# Side-chain chemistry of a minibinder against metallopeptidase ImmA

This site on the clostridial metallopeptidase ImmA confronts a binder with mixed chemistry. Its strands and connecting loops display aromatic rings alongside amides, a histidine and charges of both signs. A partner has to cover nonpolar surface while leaving the polar groups with water or with something else to bond to. Here the partner is a 66-residue helical minibinder that lays its first helix across the site.

Target sequence: MRKVIINEVNRLIKTYHTRNPFEIAEMMNIEIVYHNLGNLKGYYFYQSRFRFIVINENISEEMQTVICAHELGHDRFHQHLAKNDPIKEFTLFDVTSKPEREANLFTAELLIPDESIMCLVHGECTYSYIAAQLNVPIEIVDFKSQILKYKGYEINSLNISKGNFLKH

Starting binder sequence: MSEEEIELLKELQNPLREFVPIQADILRDEGQNTPESKKEFYRAALDEVQAQIDATVARIKEVQAQ

The predicted pose of the binder on its target:
Amino acid sequence: MRKVIINEVNRLIKTYHTRNPFEIAEMMNIEIVYHNLGNLKGYYFYQSRFRFIVINENISEEMQTVICAHELGHDRFHQHLAKNDPIKEFTLFDVTSKPEREANLFTAELLIPDESIMCLVHGECTYSYIAAQLNVPIEIVDFKSQILKYKGYEINSLNISKGNFLKH
Amino acid sequence: MSEEEIELLKELQNPLREFVPIQADILRDEGQNTPESKKEFYRAALDEVQAQIDATVARIKEVQAQ
């Protein structure tokens, strides 16, 4: 599972020469649609060989990028689940669903190069610092740390206490 | 793939582009207190576009069976 996700991300980057999910989707002929979705973050829709990533127009550009990568993950691994119903994202980062967990791992691997978070491996920075530096949700940084652990990196210092999460 | 089949596949693009905004409106309103007449309007609009899609798909299947 994690190996398959890593290999597919590597294949996409090699094929399309970018980590930008909007550019990858366009080159794959996946149509991106912006729409008012209320509380829904986005969804993936597939019918009759046409593929759509629908993104809530009322969320930040940074979150729209995360949603685009997430729905692209569904295109790569869960297209069969969209056959009858769109794959909806009311609760992004839901870890109780295997497909959602896989899409979040795909998102993290696509958006975050390994070298961008090596300070976590050395215990020299926090989740919060990396999330701010890379302009991604802290949950995506956590998913990326799980991929690094799978690759054999020692991630014993990836705890929230370094992030000063309680400072608010 | 025949030239006719390719043209019919291309004809699905516009109906699907019409389908998606209607579907998005339905999904946005799911779980909300949306008036029943508004829900019926969206459903009827979606059904009309789906019928266009289904007719084209049926035509593609006929061409493929030749």

All structures and outcomes here are computed predictions, and none comes from a measurement. Each variant is made from and compared with the working design, meaning the best design so far, which at first is the starting binder.

## 1. F41S

Binder F41 sits in helix 2 and has no lasting contact with the target. The edit replaces its ring with a small hydroxyl side chain.

The F41S variant is predicted to bind about as tightly as the working design, and the edit is not kept. Serine does not engage the target either, which probably explains why so large a chemical change matters so little.

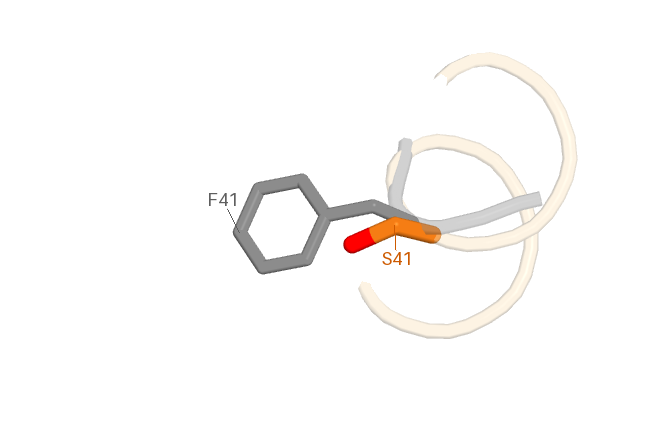
The binder's F41S edit, with the old side chain gray and the new one orange; target residues, blue in close-ups, are too distant to appear here. In every panel, a dashed line is a polar contact in that particular model; some don't hold up in repeat predictions, and the text doesn't count them.

## 2. R17E

Binder R17, in helix 1, lies against target E31 and forms a salt bridge with it. Glutamate reverses its charge.

The R17E mutant should bind far less avidly than the working design, so arginine stays. E17 puts a negative charge beside target E31, and repulsion in place of attraction is the likely cause. The wider interface also shifts: binder L12, L16 and F19 lose touch with target F50, Q47 and F45, respectively. In helix 2, binder I53 and I60 now meet target F45 and F50, and binder D54 hydrogen-bonds to target Q47.

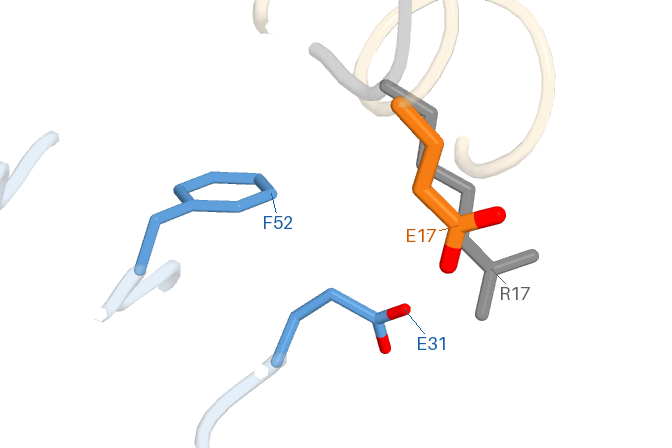
The binder's R17E edit, with target E31 and F52.

## 3. L16I

Binder L16, in helix 1, nestles against target Q47, F50 and F52. Isoleucine has the same size but branches closer to the backbone.

In the prediction, the L16I variant binds less tightly than the working design, and it is set aside. I16 still reaches both target phenylalanines but loses Q47. This suggests that the position is sensitive to shape as well as to hydrophobicity.

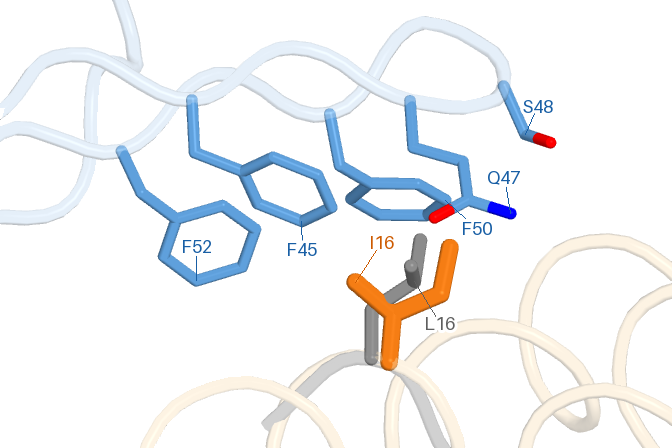
The binder's L16I edit among target F45, Q47, S48, F50 and F52.

## 4. L16N

The same binder leucine, resting on target Q47, F50 and F52, becomes a shorter, polar asparagine.

L16N is expected to weaken the complex greatly and is not carried forward. The variant has no reliably modelled placement on the target, so its contacts cannot be described. A small amide is plausibly a poor substitute for hydrocarbon against two aromatic rings.

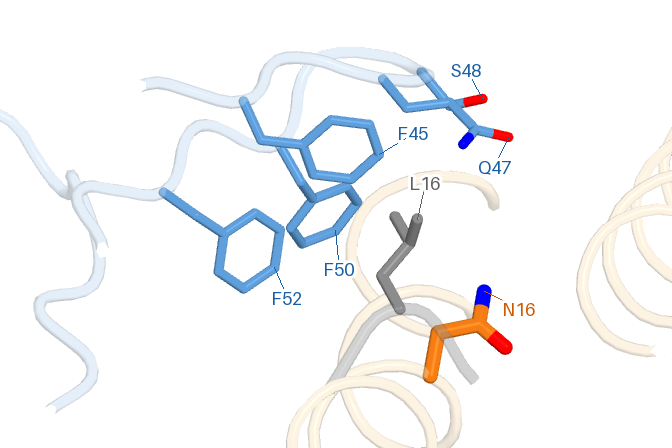
The L16N variant overlaid on the working design's pose, with target F45, Q47, S48, F50 and F52.

## 5. Q13K

Binder Q13, in helix 1, leans on target F50. Lysine replaces its neutral amide with a longer, positively charged side chain.

The predicted effect of Q13K on binding is essentially nothing, and glutamine stays. K13 also lies against target F50. Both residues have methylene groups that can meet a ring, which may be all this contact requires.

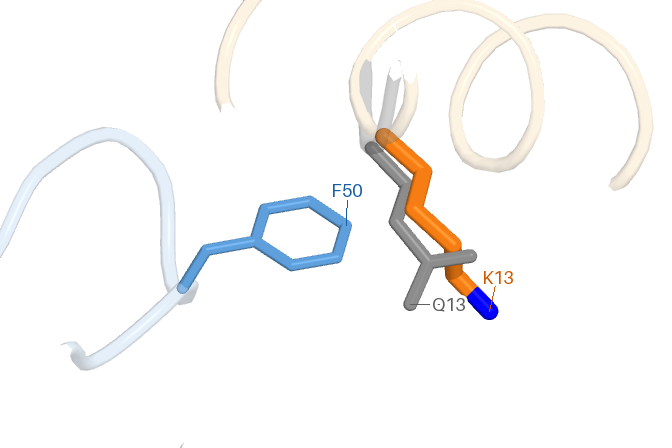
The binder's Q13K edit beside target F50.

## 6. P15L

Binder P15 lies within helix 1 and makes no persistent contact with the target. The edit turns it into leucine.

The P15L variant is predicted to bind more tightly and becomes the working design. L15 makes no persistent contact either, so direct interactions at this position do not explain the gain. Proline lacks the backbone NH used in helical hydrogen bonds, and leucine may steady the stretch that presents binder L16 and R17.

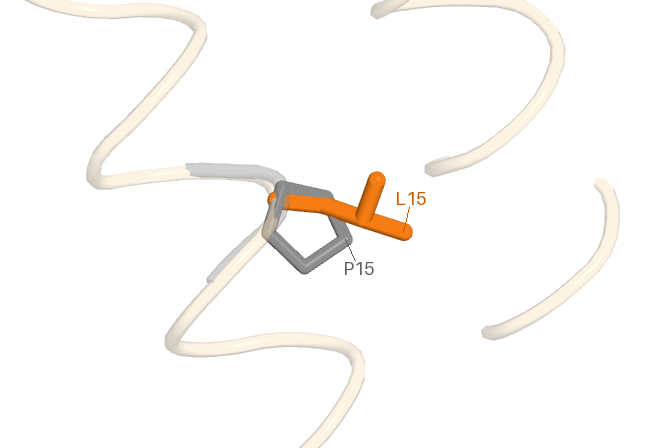
The binder's P15L edit, with no target residue near enough to draw.

## 7. L16K

With P15L in place, binder L16 still touches target Q47, F50 and F52. Lysine gives this position a flexible chain with a charged tip.

The L16K mutant should bind much less avidly than the working design, so leucine is retained. K16 keeps all those neighbours and adds hydrogen bonds to the side chain and backbone of target Q47, while binder L9 loses contact with target R49. The new bonds probably cannot repay the cost of stripping water from a charge beside aromatic rings. Together with isoleucine and asparagine, this points to a need for both the shape and the nonpolar character of leucine.

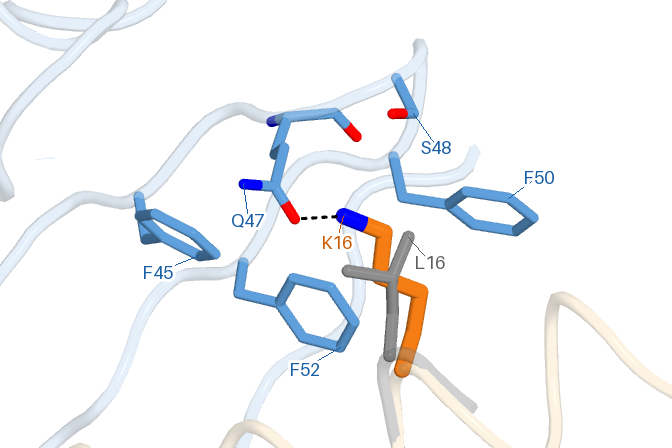
The binder's L16K edit among target F45, Q47, S48, F50 and F52.

## 8. L27E

Near the end of helix 1, binder L27 contacts target L40, Y43, P86 and K88. Glutamate brings a negative charge into this group.

As modelled, the L27E variant binds far less tightly than the working design, and it is dropped. E27 forms a salt bridge with target K88 and still touches P86, but it gives up L40 and Y43. The nonpolar packing appears to be worth much more than the new ion pair.

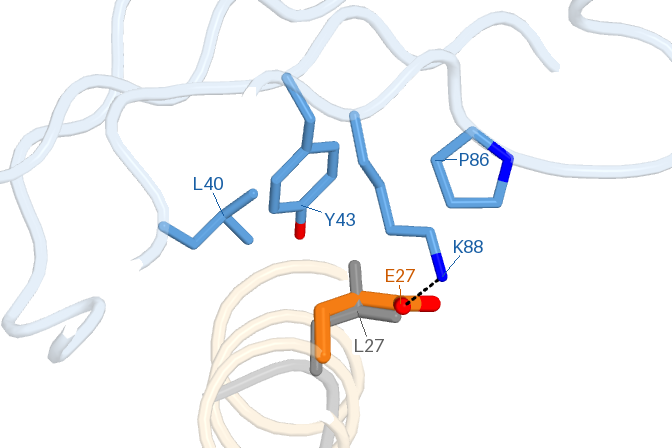
The binder's L27E edit, with target L40, Y43, P86 and K88.

## 9. V57K

Binder V57, in helix 2, only grazes target S48. The edit exchanges it for a long, charged lysine.

V57K is expected to leave the strength of the complex about unchanged and is not adopted. K57 just brushes target Q47 and S48. Elsewhere, binder L16 gains contact with target F45, and binder L27 loses target P86. At this edge of the interface, the charge can probably remain in water.

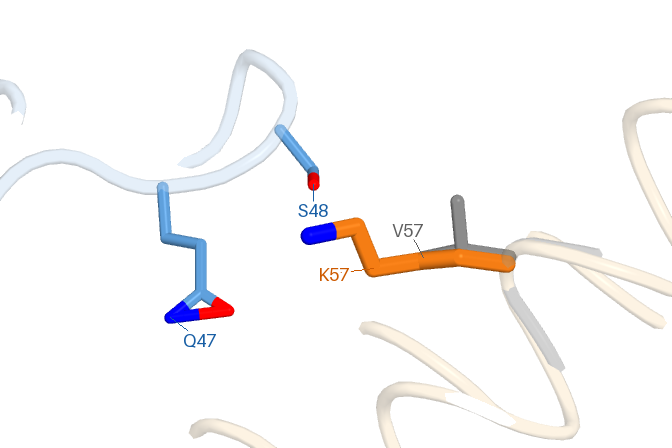
The binder's V57K edit near target Q47 and S48.

## 10. L12Y

Binder L12, in helix 1, rests against target F50. Tyrosine introduces a bulkier ring tipped with a hydroxyl.

The computed effect of L12Y is to reduce binding, so the working design keeps leucine. Y12 still meets target F50, reaches Q47 and S48, and hydrogen-bonds to S48. However, the hydrogen bond from binder Q50 to target Q47 disappears. The ring may crowd this corner and disturb more than it adds.

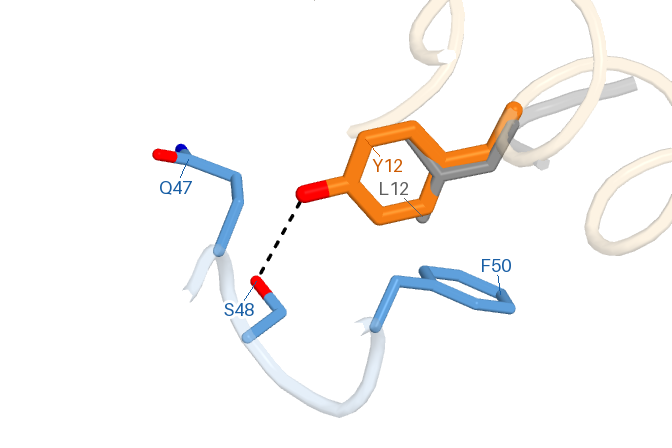
The binder's L12Y edit, with target Q47, S48 and F50.

## 11. R28W

At the end of helix 1, binder R28 lies along target loop residues N36 and L37. Tryptophan replaces its flexible, charged chain with a rigid double ring.

The R28W variant is predicted to bind far less tightly than the working design and is not kept. W28 touches target L37 and G38 but no longer N36. That modest shift does not readily explain so large a loss, though a flexible polar side chain may suit the loop's backbone better.

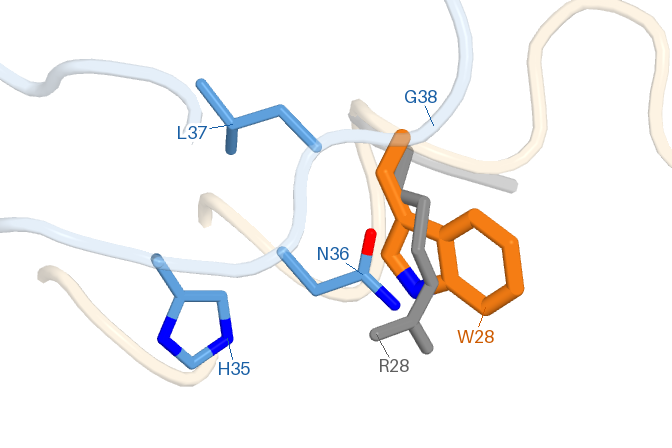
The binder's R28W edit beside target H35, N36, L37 and G38.

## 12. P21R

Binder P21, in helix 1, makes only glancing contact with target H35. Arginine restores a backbone NH and reaches much farther.

The P21R mutant should bind much as the working design does, so proline stays. R21 settles against target H35, and binder Q13 gains a hydrogen bond to target E31. Meanwhile, binder L9, A24 and L27 lose packing with target R49, Y43 and P86, respectively. These changes may cancel out, and replacing a helical proline evidently does not guarantee a predicted gain.

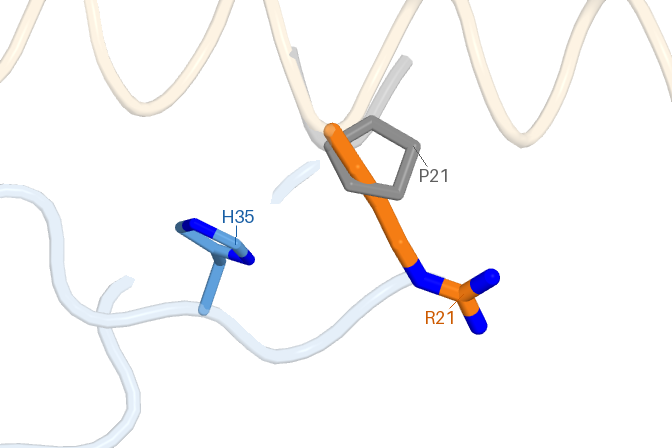
The binder's P21R edit beside target H35.

## 13. K39M

Binder K39, in helix 2, has no sustained contact with the target. Methionine is similarly unbranched but carries no charge.

Taken as a single edit, K39M tightens the modelled binding, and it joins P15L in the working design. M39 does not engage the target either, so the contacts leave the gain unexplained. An effect on the binder's own packing or charge balance is possible.

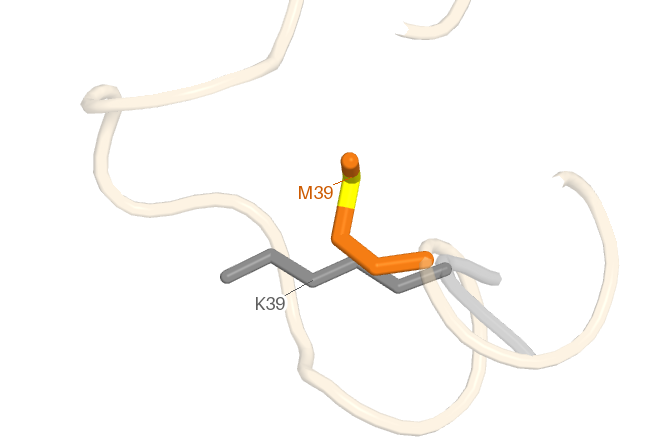
The binder's K39M edit, with no target residue close enough to show.

## 14. D25N

Binder D25, in helix 1, hydrogen-bonds to target H35. Asparagine keeps nearly the same shape without the negative charge.

D25N is expected to leave the complex about as strong as before, and aspartate is retained. N25 also bonds to target H35, which suggests that the histidine is served equally well by a neutral or a charged partner.

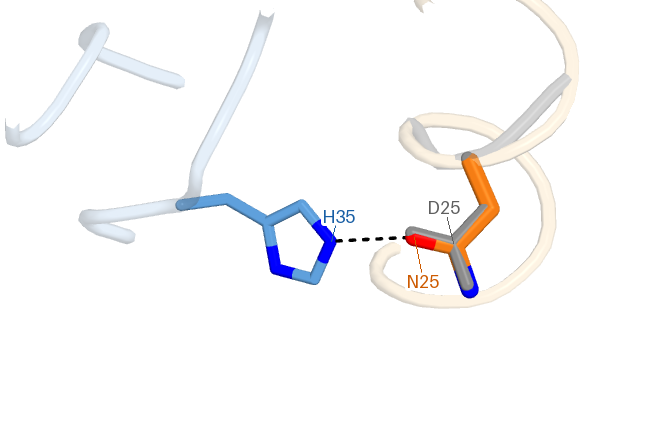
The binder's D25N edit beside target H35.

## 15. V57S

Binder V57, lightly touching target S48 from helix 2, becomes a small, polar serine.

V57S does essentially nothing to predicted binding and is not carried forward. S57 has the same faint contact with target S48. Since valine, lysine and serine fare alike, this position probably contributes little to the interface.

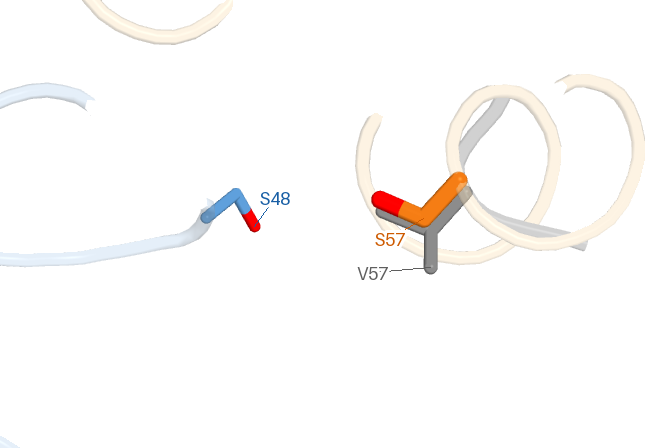
The binder's V57S edit near target S48.

## 16. Q13K

Binder Q13 still lies against target F50. The lysine edit is now made in a working design that carries P15L+K39M.

This Q13K variant is predicted to bind about as tightly as the working design, so glutamine stays. K13 preserves the contact with target F50, as it does in the starting background. The tolerance therefore seems to belong to the position itself.

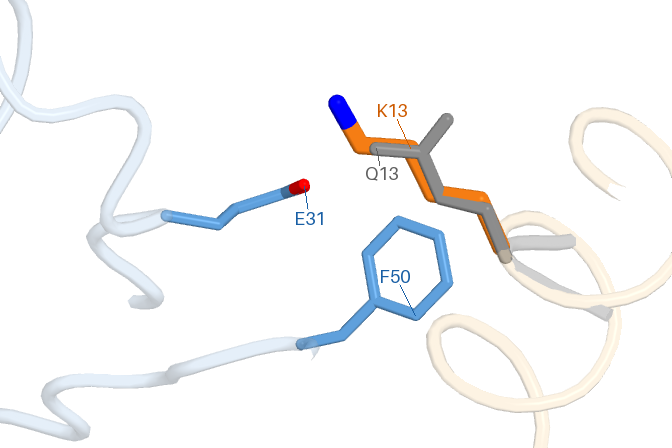
The binder's Q13K edit, with target E31 and F50.

## The resulting design and what the target favors

The best design overall is P15L+K39M. It is predicted to bind far better than the starting binder, and its interface is modelled with confidence.

Final binder sequence: MSEEEIELLKELQNLLREFVPIQADILRDEGQNTPESKMEFYRAALDEVQAQIDATVARIKEVQAQ

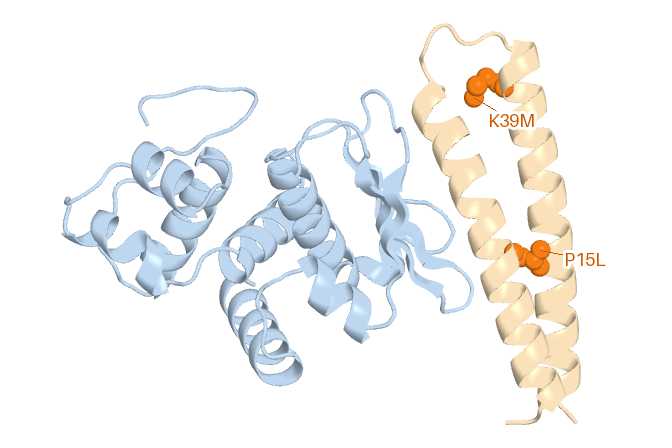
The whole final complex, with the target pale blue, the binder pale orange and the side chains changed by P15L+K39M as orange spheres.

The predictions favor a helix that lays nonpolar side chains over the target's aromatic residues. Leucine is the preferred residue of those tried at binder position 16, against target Q47, F50 and F52. The same holds at position 27, against target L40 and Y43, and at position 12, against target F50. Binder F19, V20, Q23 and A24 cover the middle of the site around target Y43 and F45, though no variant tests them.

Around this core, the predictions favor arginine at binder position 17 to pair with target E31, and arginine over tryptophan at position 28, along the target's N36 to G38 loop. Either aspartate or asparagine at position 25 supplies a hydrogen bond to target H35, and binder Q50 adds one to target Q47. Binder positions 13, 21, 41 and 57 tolerate the edits tried. Away from the contact surface, leucine at 15 and methionine at 39 are favored, possibly through effects on the binder's own structure.

The changes to avoid, by these predictions, are a negative charge facing target E31, polar or charged residues in place of binder L16 or L27, branching near the backbone at position 16, and large rings at positions 12 and 28. An added hydrogen bond or salt bridge is not enough to improve predicted binding here when it comes at the cost of a well-placed leucine.